The target is the large-subunit ribosomal protein L7AE from Clostridiaceae: MQNKFIQFLGIAKRSGNVCEGYNKTEEFIKLKKLSLVIMSKESSDNTKKKFKVYCEKFKVPIIEDYSKEELGAILGREEINIIGILDKKIGDRLLELNIEESN

The starting binder is a 124-residue nanobody: QVQLVESGGGLVQTGDSLRLSCAASGRTFRKLNLGWFRQAPGKERELVAAINSDGSETYYADFAKGRFTISRDNAKNMLYLRMSSLKPEDTAVYYCAASGGLGYYTIFTNALYWGQGTQVTVSS

Predicted structure:
Amino acid sequence: MQNKFIQFLGIAKRSGNVCEGYNKTEEFIKLKKLSLVIMSKESSDNTKKKFKVYCEKFKVPIIEDYSKEELGAILGREEINIIGILDKKIGDRLLELNIEESN
Amino acid sequence: QVQLVESGGGLVQTGDSLRLSCAASGRTFRKLNLGWFRQAPGKERELVAAINSDGSETYYADFAKGRFTISRDNAKNMLYLRMSSLKPEDTAVYYCAASGGLGYYTIFTNALYWGQGTQVTVSS
């Protein structure tokens, strides 16, 4: 059974609230359209630094607790490094699940 | 499911020091960014200080710089605020707050959990 964070990310995808990939996420954060950024553990140091700067500037939370394969699988991909979440309620719920599902 | 409980407030004199503590329940403390807010009577709640999950980044409001120190002990699930050179204008209820995600700045906009507060009163 997938953890609840990953399950809810799937719901976010099916409802049209997921922005996928480096370029789209960079575009949408600059447009102030994102409520959460999810970055894989395997993202390069340069990518991590860049998105941390964006997230600080635009006051958007960022998570990096999942592998690129875990994120990719629920989105119908082999892997993905960067995801943006649009709706604030969905982003807040993903943050709560990320905290609550941790041991 | 994160519960935060503040302690250490009280009545002190101008110039005194005081250390506030915030105990967190649960096994997720190390993932939380943490902060202290305060609210004086008739005023809006304001951020005092924030600290990210591993303690490597901190933020202080201008009124707190040089007088207040935020710290955390992830082994004990504790957040602290050491306040020195206290002034009557520091009188307020002090709240512990927590957010998820990386970076102390998430406390500003995404504080998900709040304590009930501890009163600090500074007499002249």

The site centers on the target's K59–D65 loop, flanked by helical residues C55 and E56 on one side and D92 to S102 on the other. In the starting binder's CDR3, L102 pairs backbone to backbone with target I62, Y105 lies against C55, E56 and K59, T106 and N110 rest on P61, and L112 meets L95 and E96. In CDR1, T28 and L32 touch target I99, while K31 reaches D65 and S102. Numbering is sequential along each chain and follows no antibody scheme. All structures and outcomes here come from computation rather than measurement.

The first design combines L102M, Y104F and L112F, and the expectation is that it binds far more weakly than the starting binder. Originally, binder L102 sits against target I62 and E64, Y104 grazes E56, and L112 lies on L95 and E96. The swaps keep these side chains hydrophobic or aromatic, yet no reliable complex emerges, so the loss cannot be traced to any one of them. The starting binder is retained.

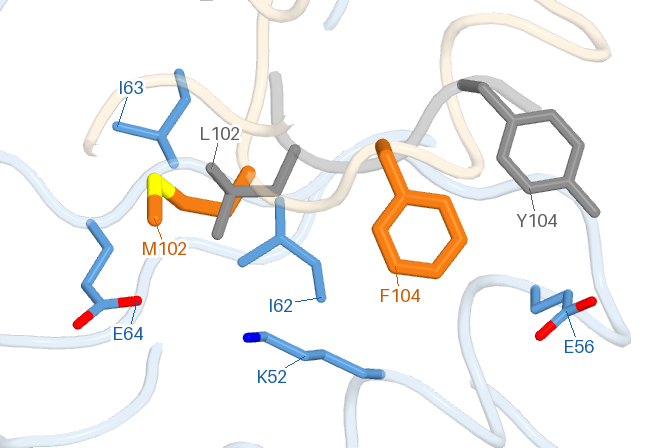
L102M and Y104F near target K52, E56 and I62–E64, with old side chains gray, new ones orange and target residues blue. Dashes in these pictures mark polar contacts in a single prediction; only those that persist from model to model count as bonds in the text.

With L102I and N110S, the binder is predicted to hold the target far more tightly. Binder I102 keeps the leucine's backbone pairing and packing, while S110 leaves target P61 but still hydrogen bonds to D92. Nearby, binder T109 gains hydrogen bonds to target K59 and K88, and L112 settles onto D92, although the binder's K31 loses its salt bridge and Y105 its bond to target V60. The smaller serine may let the loop seat better, but this design does not separate the swaps. Both are carried forward.

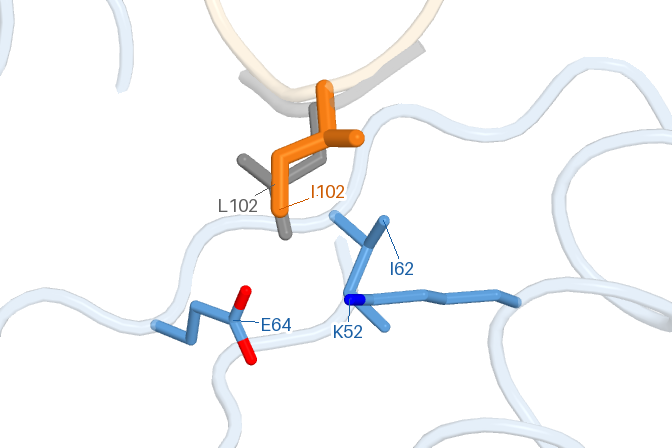
L102I beside target K52, I62 and E64.

If G100A is introduced, modelled binding weakens relative to the best design so far. Binder G100 only brushes target L95 and I99, whereas alanine packs against both. The added contact does not explain the loss; perhaps the loop needs glycine's backbone freedom here. Glycine stays.

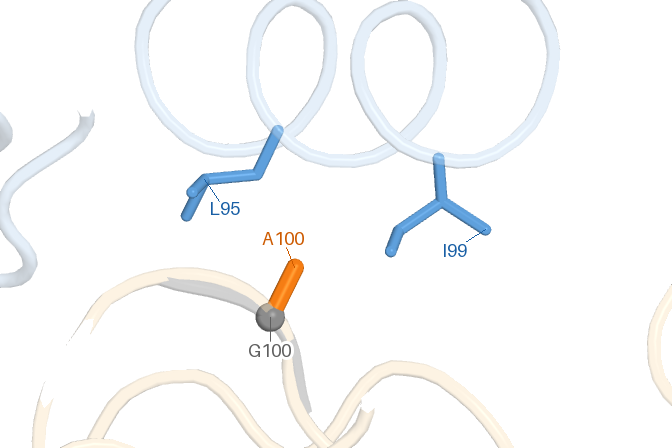
G100A facing target L95 and I99.

As for Y104P, T109I and Y113L together, predicted binding is much looser, and the complex cannot be placed with confidence. Beforehand, binder Y104 hardly meets target E56, T109 bonds to K59 and K88, and Y113 bonds to E100. The swaps remove three hydroxyl groups and add a proline that could distort CDR3, but their effects cannot be disentangled. None is kept.

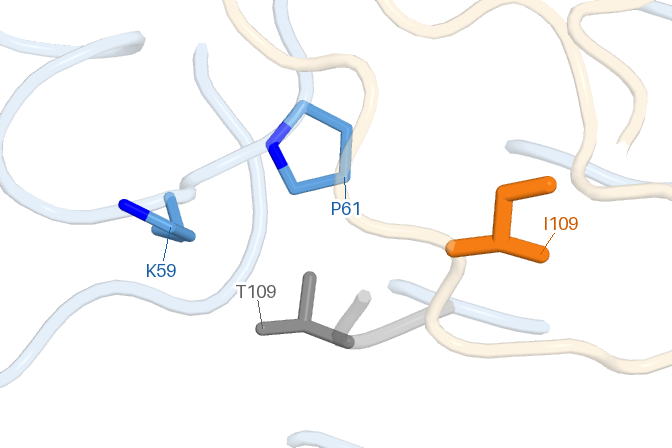
T109I near target K59 and P61, with the variant laid onto the earlier design's pose.

The prediction for T109V alone is stronger binding. Valine gives up threonine's hydrogen bond to the target K59 backbone, but packs on both K59 and P61 and keeps its own backbone bond to K88. Binder Y105 also regains its bond to target V60, and S110 gains one to K88. A nonpolar group of threonine's size seems to suit the proline ring and the hydrocarbon stem of the lysine. This becomes the best design so far.

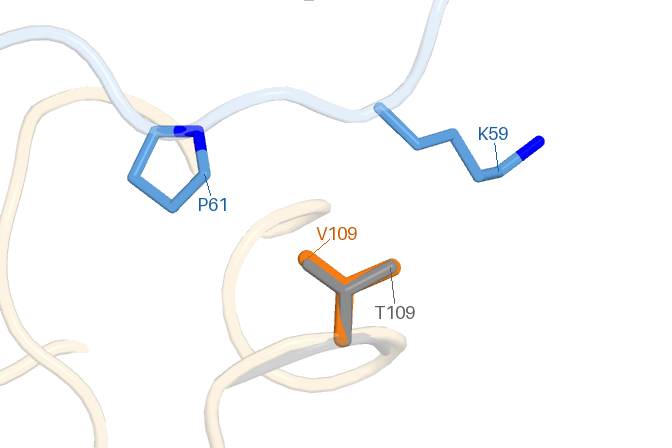
T109V against target K59 and P61.

With K31R, I107V and F108E, the binder is expected to bind more avidly. Binder K31 hydrogen bonds to the target N98 backbone and S102; arginine keeps these bonds, reaches the N98 side chain and restores the salt bridge to D65. At binder position 108, packing on target K59 gives way to a salt bridge with it, while position 107 makes no lasting contact in either form. Better charge pairing is a plausible cause, though no swap is isolated here. All three are carried forward.

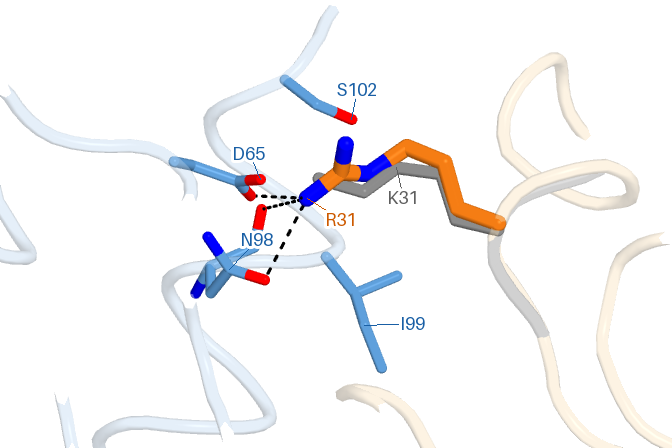
K31R among target D65, N98, I99 and S102.

If S110N restores the original asparagine, computed binding declines. Like serine, it bonds to target K88 and D92, and it also touches P61. Its neighbors, however, lose ground: binder E108 no longer pairs with target K59, and V109 loses its contacts with P61 and K88. The larger side chain apparently displaces this stretch of CDR3, which supports a role for serine in the earlier gain. Serine is retained.

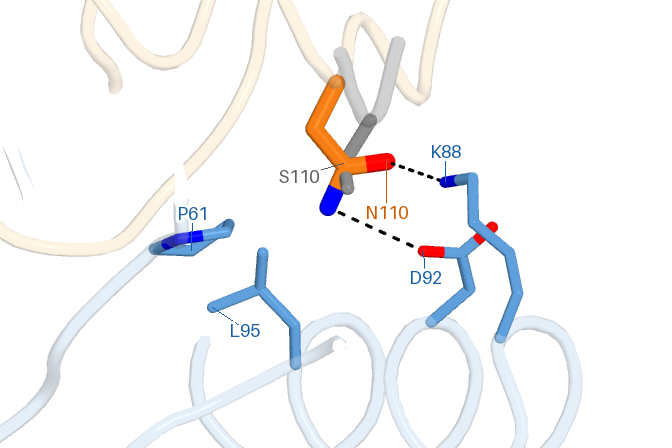
S110N near target P61, K88, D92 and L95.

For R31T with G100A, the model indicates a looser hold than that of the best design so far. The short, neutral threonine only grazes target S102, giving up the arginine's links to D65 and N98, while binder A100 packs on target I99. Because G100A is unfavorable by itself, the cost of losing arginine remains uncertain. Neither swap is kept.

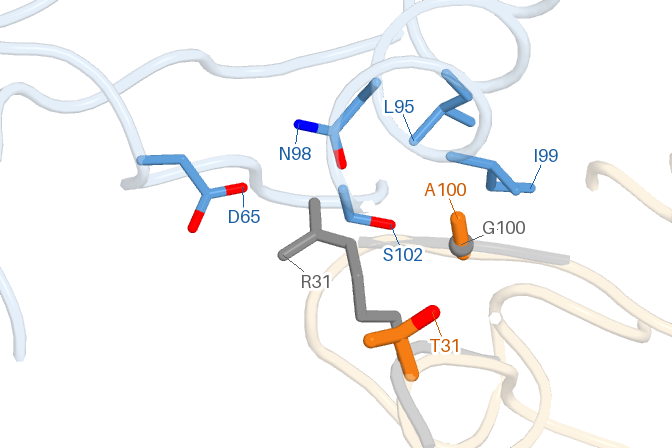
R31T and G100A near target D65, L95, N98, I99 and S102.

The expectation is that T106I greatly weakens binding. Both side chains rest on target P61, but with isoleucine, binder V109 loses P61, S110 loses its bond to target K88, and R31 loses its bond to the N98 backbone. A new contact between binder R27 and target N103 does not compensate. The extra bulk probably shifts the binder on the site, and threonine stays.

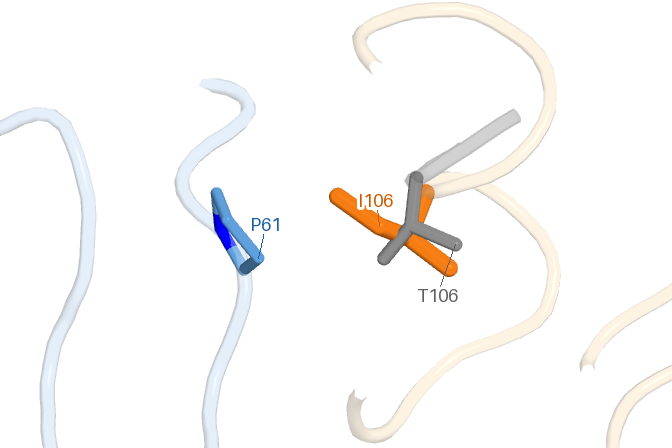
T106I against target P61.

With Y105R, S110R and L112A, the binder is predicted to bind far less avidly. Binder R105 forms a salt bridge with target E56, but loses the tyrosine's bonds to the C55 and V60 backbones and approaches the positive K59. Binder R110 likewise pairs with target D92 while crowding the positive K88, and A112 abandons the leucine's packing on D92, L95 and E96. Charge repulsion and lost packing may both contribute. The design is set aside.

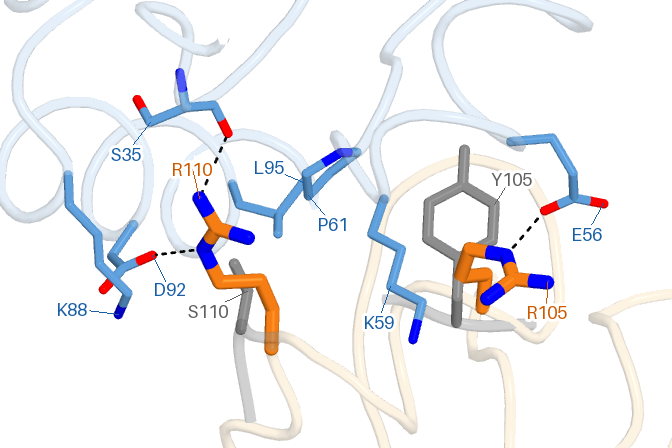
S110R and Y105R with target S35, E56, K59, P61, K88, D92 and L95.

If R31K is introduced, predicted binding stays about the same. Lysine makes fewer hydrogen bonds than arginine, but preserves the salt bridge to target D65, the bond to the N98 backbone and the packing on S102. Either long, positive side chain appears sufficient, which suggests that the earlier three-swap gain owes more to binder position 108 or 107. Arginine remains.

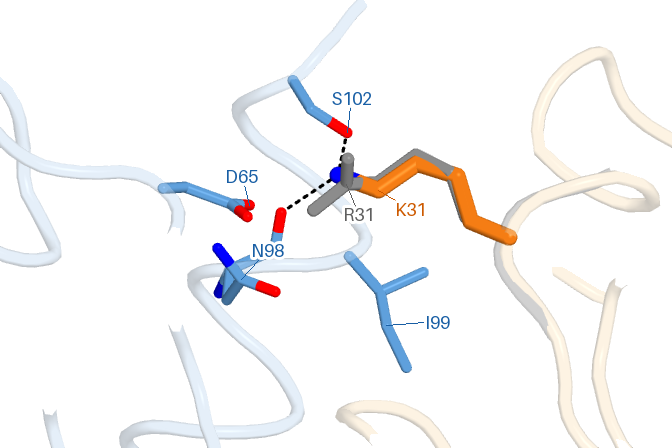
R31K among target D65, N98, I99 and S102.

As for R27S, T28Y and Y105W, modelled binding is much like that of the best design so far. Binder position 27 has no stable contact before or after, and Y28 extends from target I99 to E100. Binder W105 preserves the tyrosine's packing and its bonds to the target C55 and V60 backbones, and also reaches K52. Another aromatic hydrogen-bond donor thus seems acceptable, although the swaps could offset one another. The larger interface brings no clear gain and is not adopted.

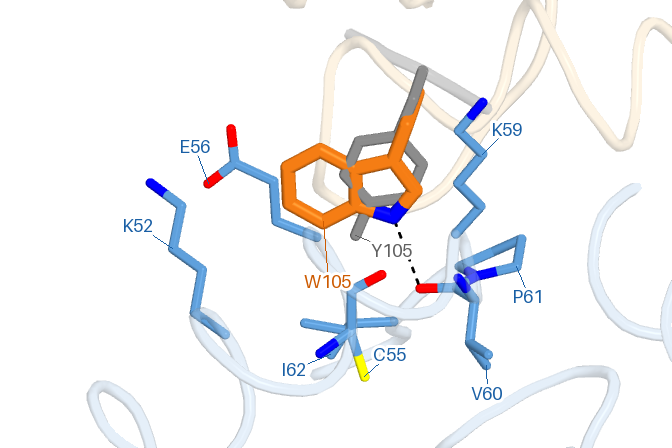
Y105W beside target K52, C55, E56 and K59–I62.

The prediction is that I102L leaves binding essentially unchanged. Leucine keeps the backbone pairing with target I62 and the packing on I62 and E64, and adds a contact with K52. The two isomers appear interchangeable, pointing again to N110S as the main source of the second design's advantage. Isoleucine is retained.

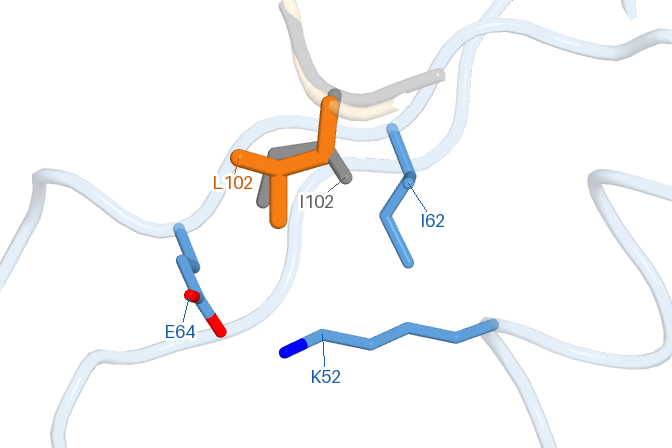
I102L beside target K52, I62 and E64.

With Y113H, the binder is expected to bind about as well as before. The tyrosine hydrogen bonds to target E100, whereas the shorter histidine bonds to and packs on E96, one helical turn away. One acidic partner seems to substitute for the other, and tyrosine stays.

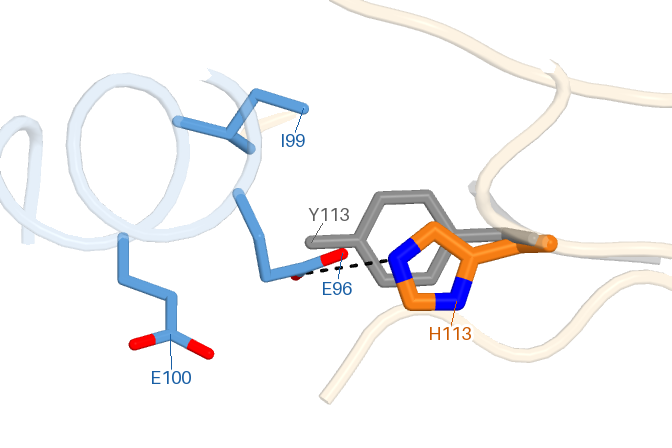
Y113H near target E96, I99 and E100.

If T106L is introduced, computed binding falls sharply. Threonine sits on target P61, but the leucine variant yields no trustworthy pose from which to read contacts. Taken with T106I, this suggests that the position has little room for a larger hydrophobic side chain, though loss of the hydroxyl may also matter. The swap is dropped.

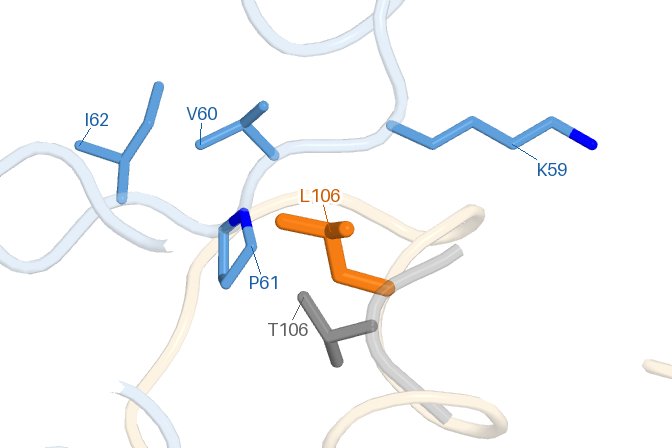
T106L near target K59, V60, P61 and I62.

For Y105D, the predicted hold is far looser, with no dependable model of the complex. The tyrosine spans target C55, E56, K59 and V60. Aspartate is probably too short to reproduce its packing and backbone bonds, and it would bring negative charge close to E56. Tyrosine is kept.

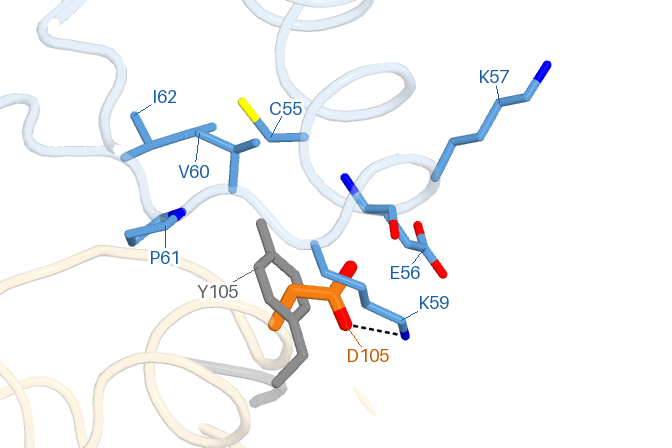
Y105D beside target C55, E56, K57 and K59–I62.

The expectation is that R27K, Y105T and Y113R together weaken binding greatly. Binder K27, at a previously unengaged position, just brushes target S102. Binder T105 touches only target C55 and E56, without the tyrosine's backbone bonds, and R113 trades the E100 hydrogen bond for packing on I99. Contacts also rearrange elsewhere, with binder T28 moving from target I99 to S102. Losing the ring at position 105 fits the other results there, but is not isolated. These swaps are discarded.

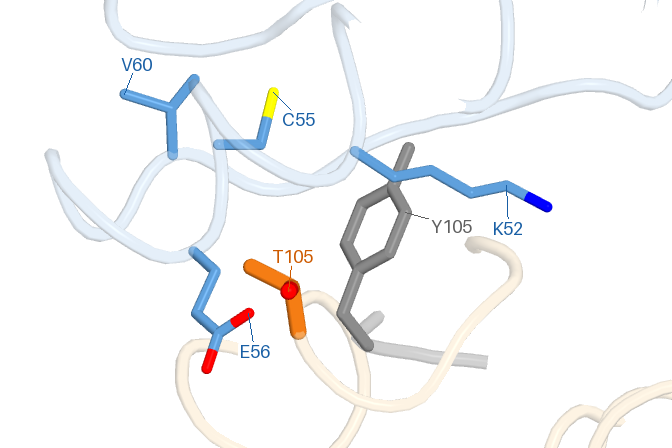
Y105T near target K52, C55, E56 and V60, with the old binder laid onto the new pose.

The best design overall carries K31R, L102I, I107V, F108E, T109V and N110S. Its interface is modelled with confidence, and it is predicted to bind far better than the starting nanobody.

Its sequence is: QVQLVESGGGLVQTGDSLRLSCAASGRTFRRLNLGWFRQAPGKERELVAAINSDGSETYYADFAKGRFTISRDNAKNMLYLRMSSLKPEDTAVYYCAASGGIGYYTVEVSALYWGQGTQVTVSS

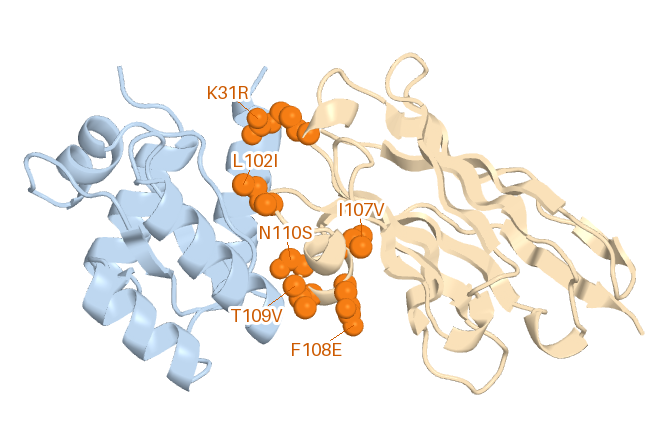
The whole final complex, with the target pale blue, the binder pale orange and side chains that differ from the start as orange spheres.

Against this target, the predictions favor a CDR3 fitted closely around the K59–I62 segment. Binder position 105 suits an aromatic side chain that can donate hydrogen bonds to the target backbone, tyrosine or apparently tryptophan. Around target P61, compact residues do best: threonine at binder 106, valine at 109, and serine at 110, where it reaches K88 and D92. Isoleucine or leucine at binder 102 accompanies backbone pairing with target I62, and glycine is preferred to alanine at 100.

Around this core, the favored designs place arginine or lysine at binder 31 toward target D65, and tyrosine or histidine at 113 toward E100 or E96. They also carry glutamate at 108 toward target K59 and leucine at 112 on L95, although neither is tested alone. The predictions disfavor added bulk at binder 100, 106 and 110 and loss of the aromatic ring at 105, and they suggest caution with positive charges beside target K59 and K88. A new contact is of little value if it unseats the neighboring residues.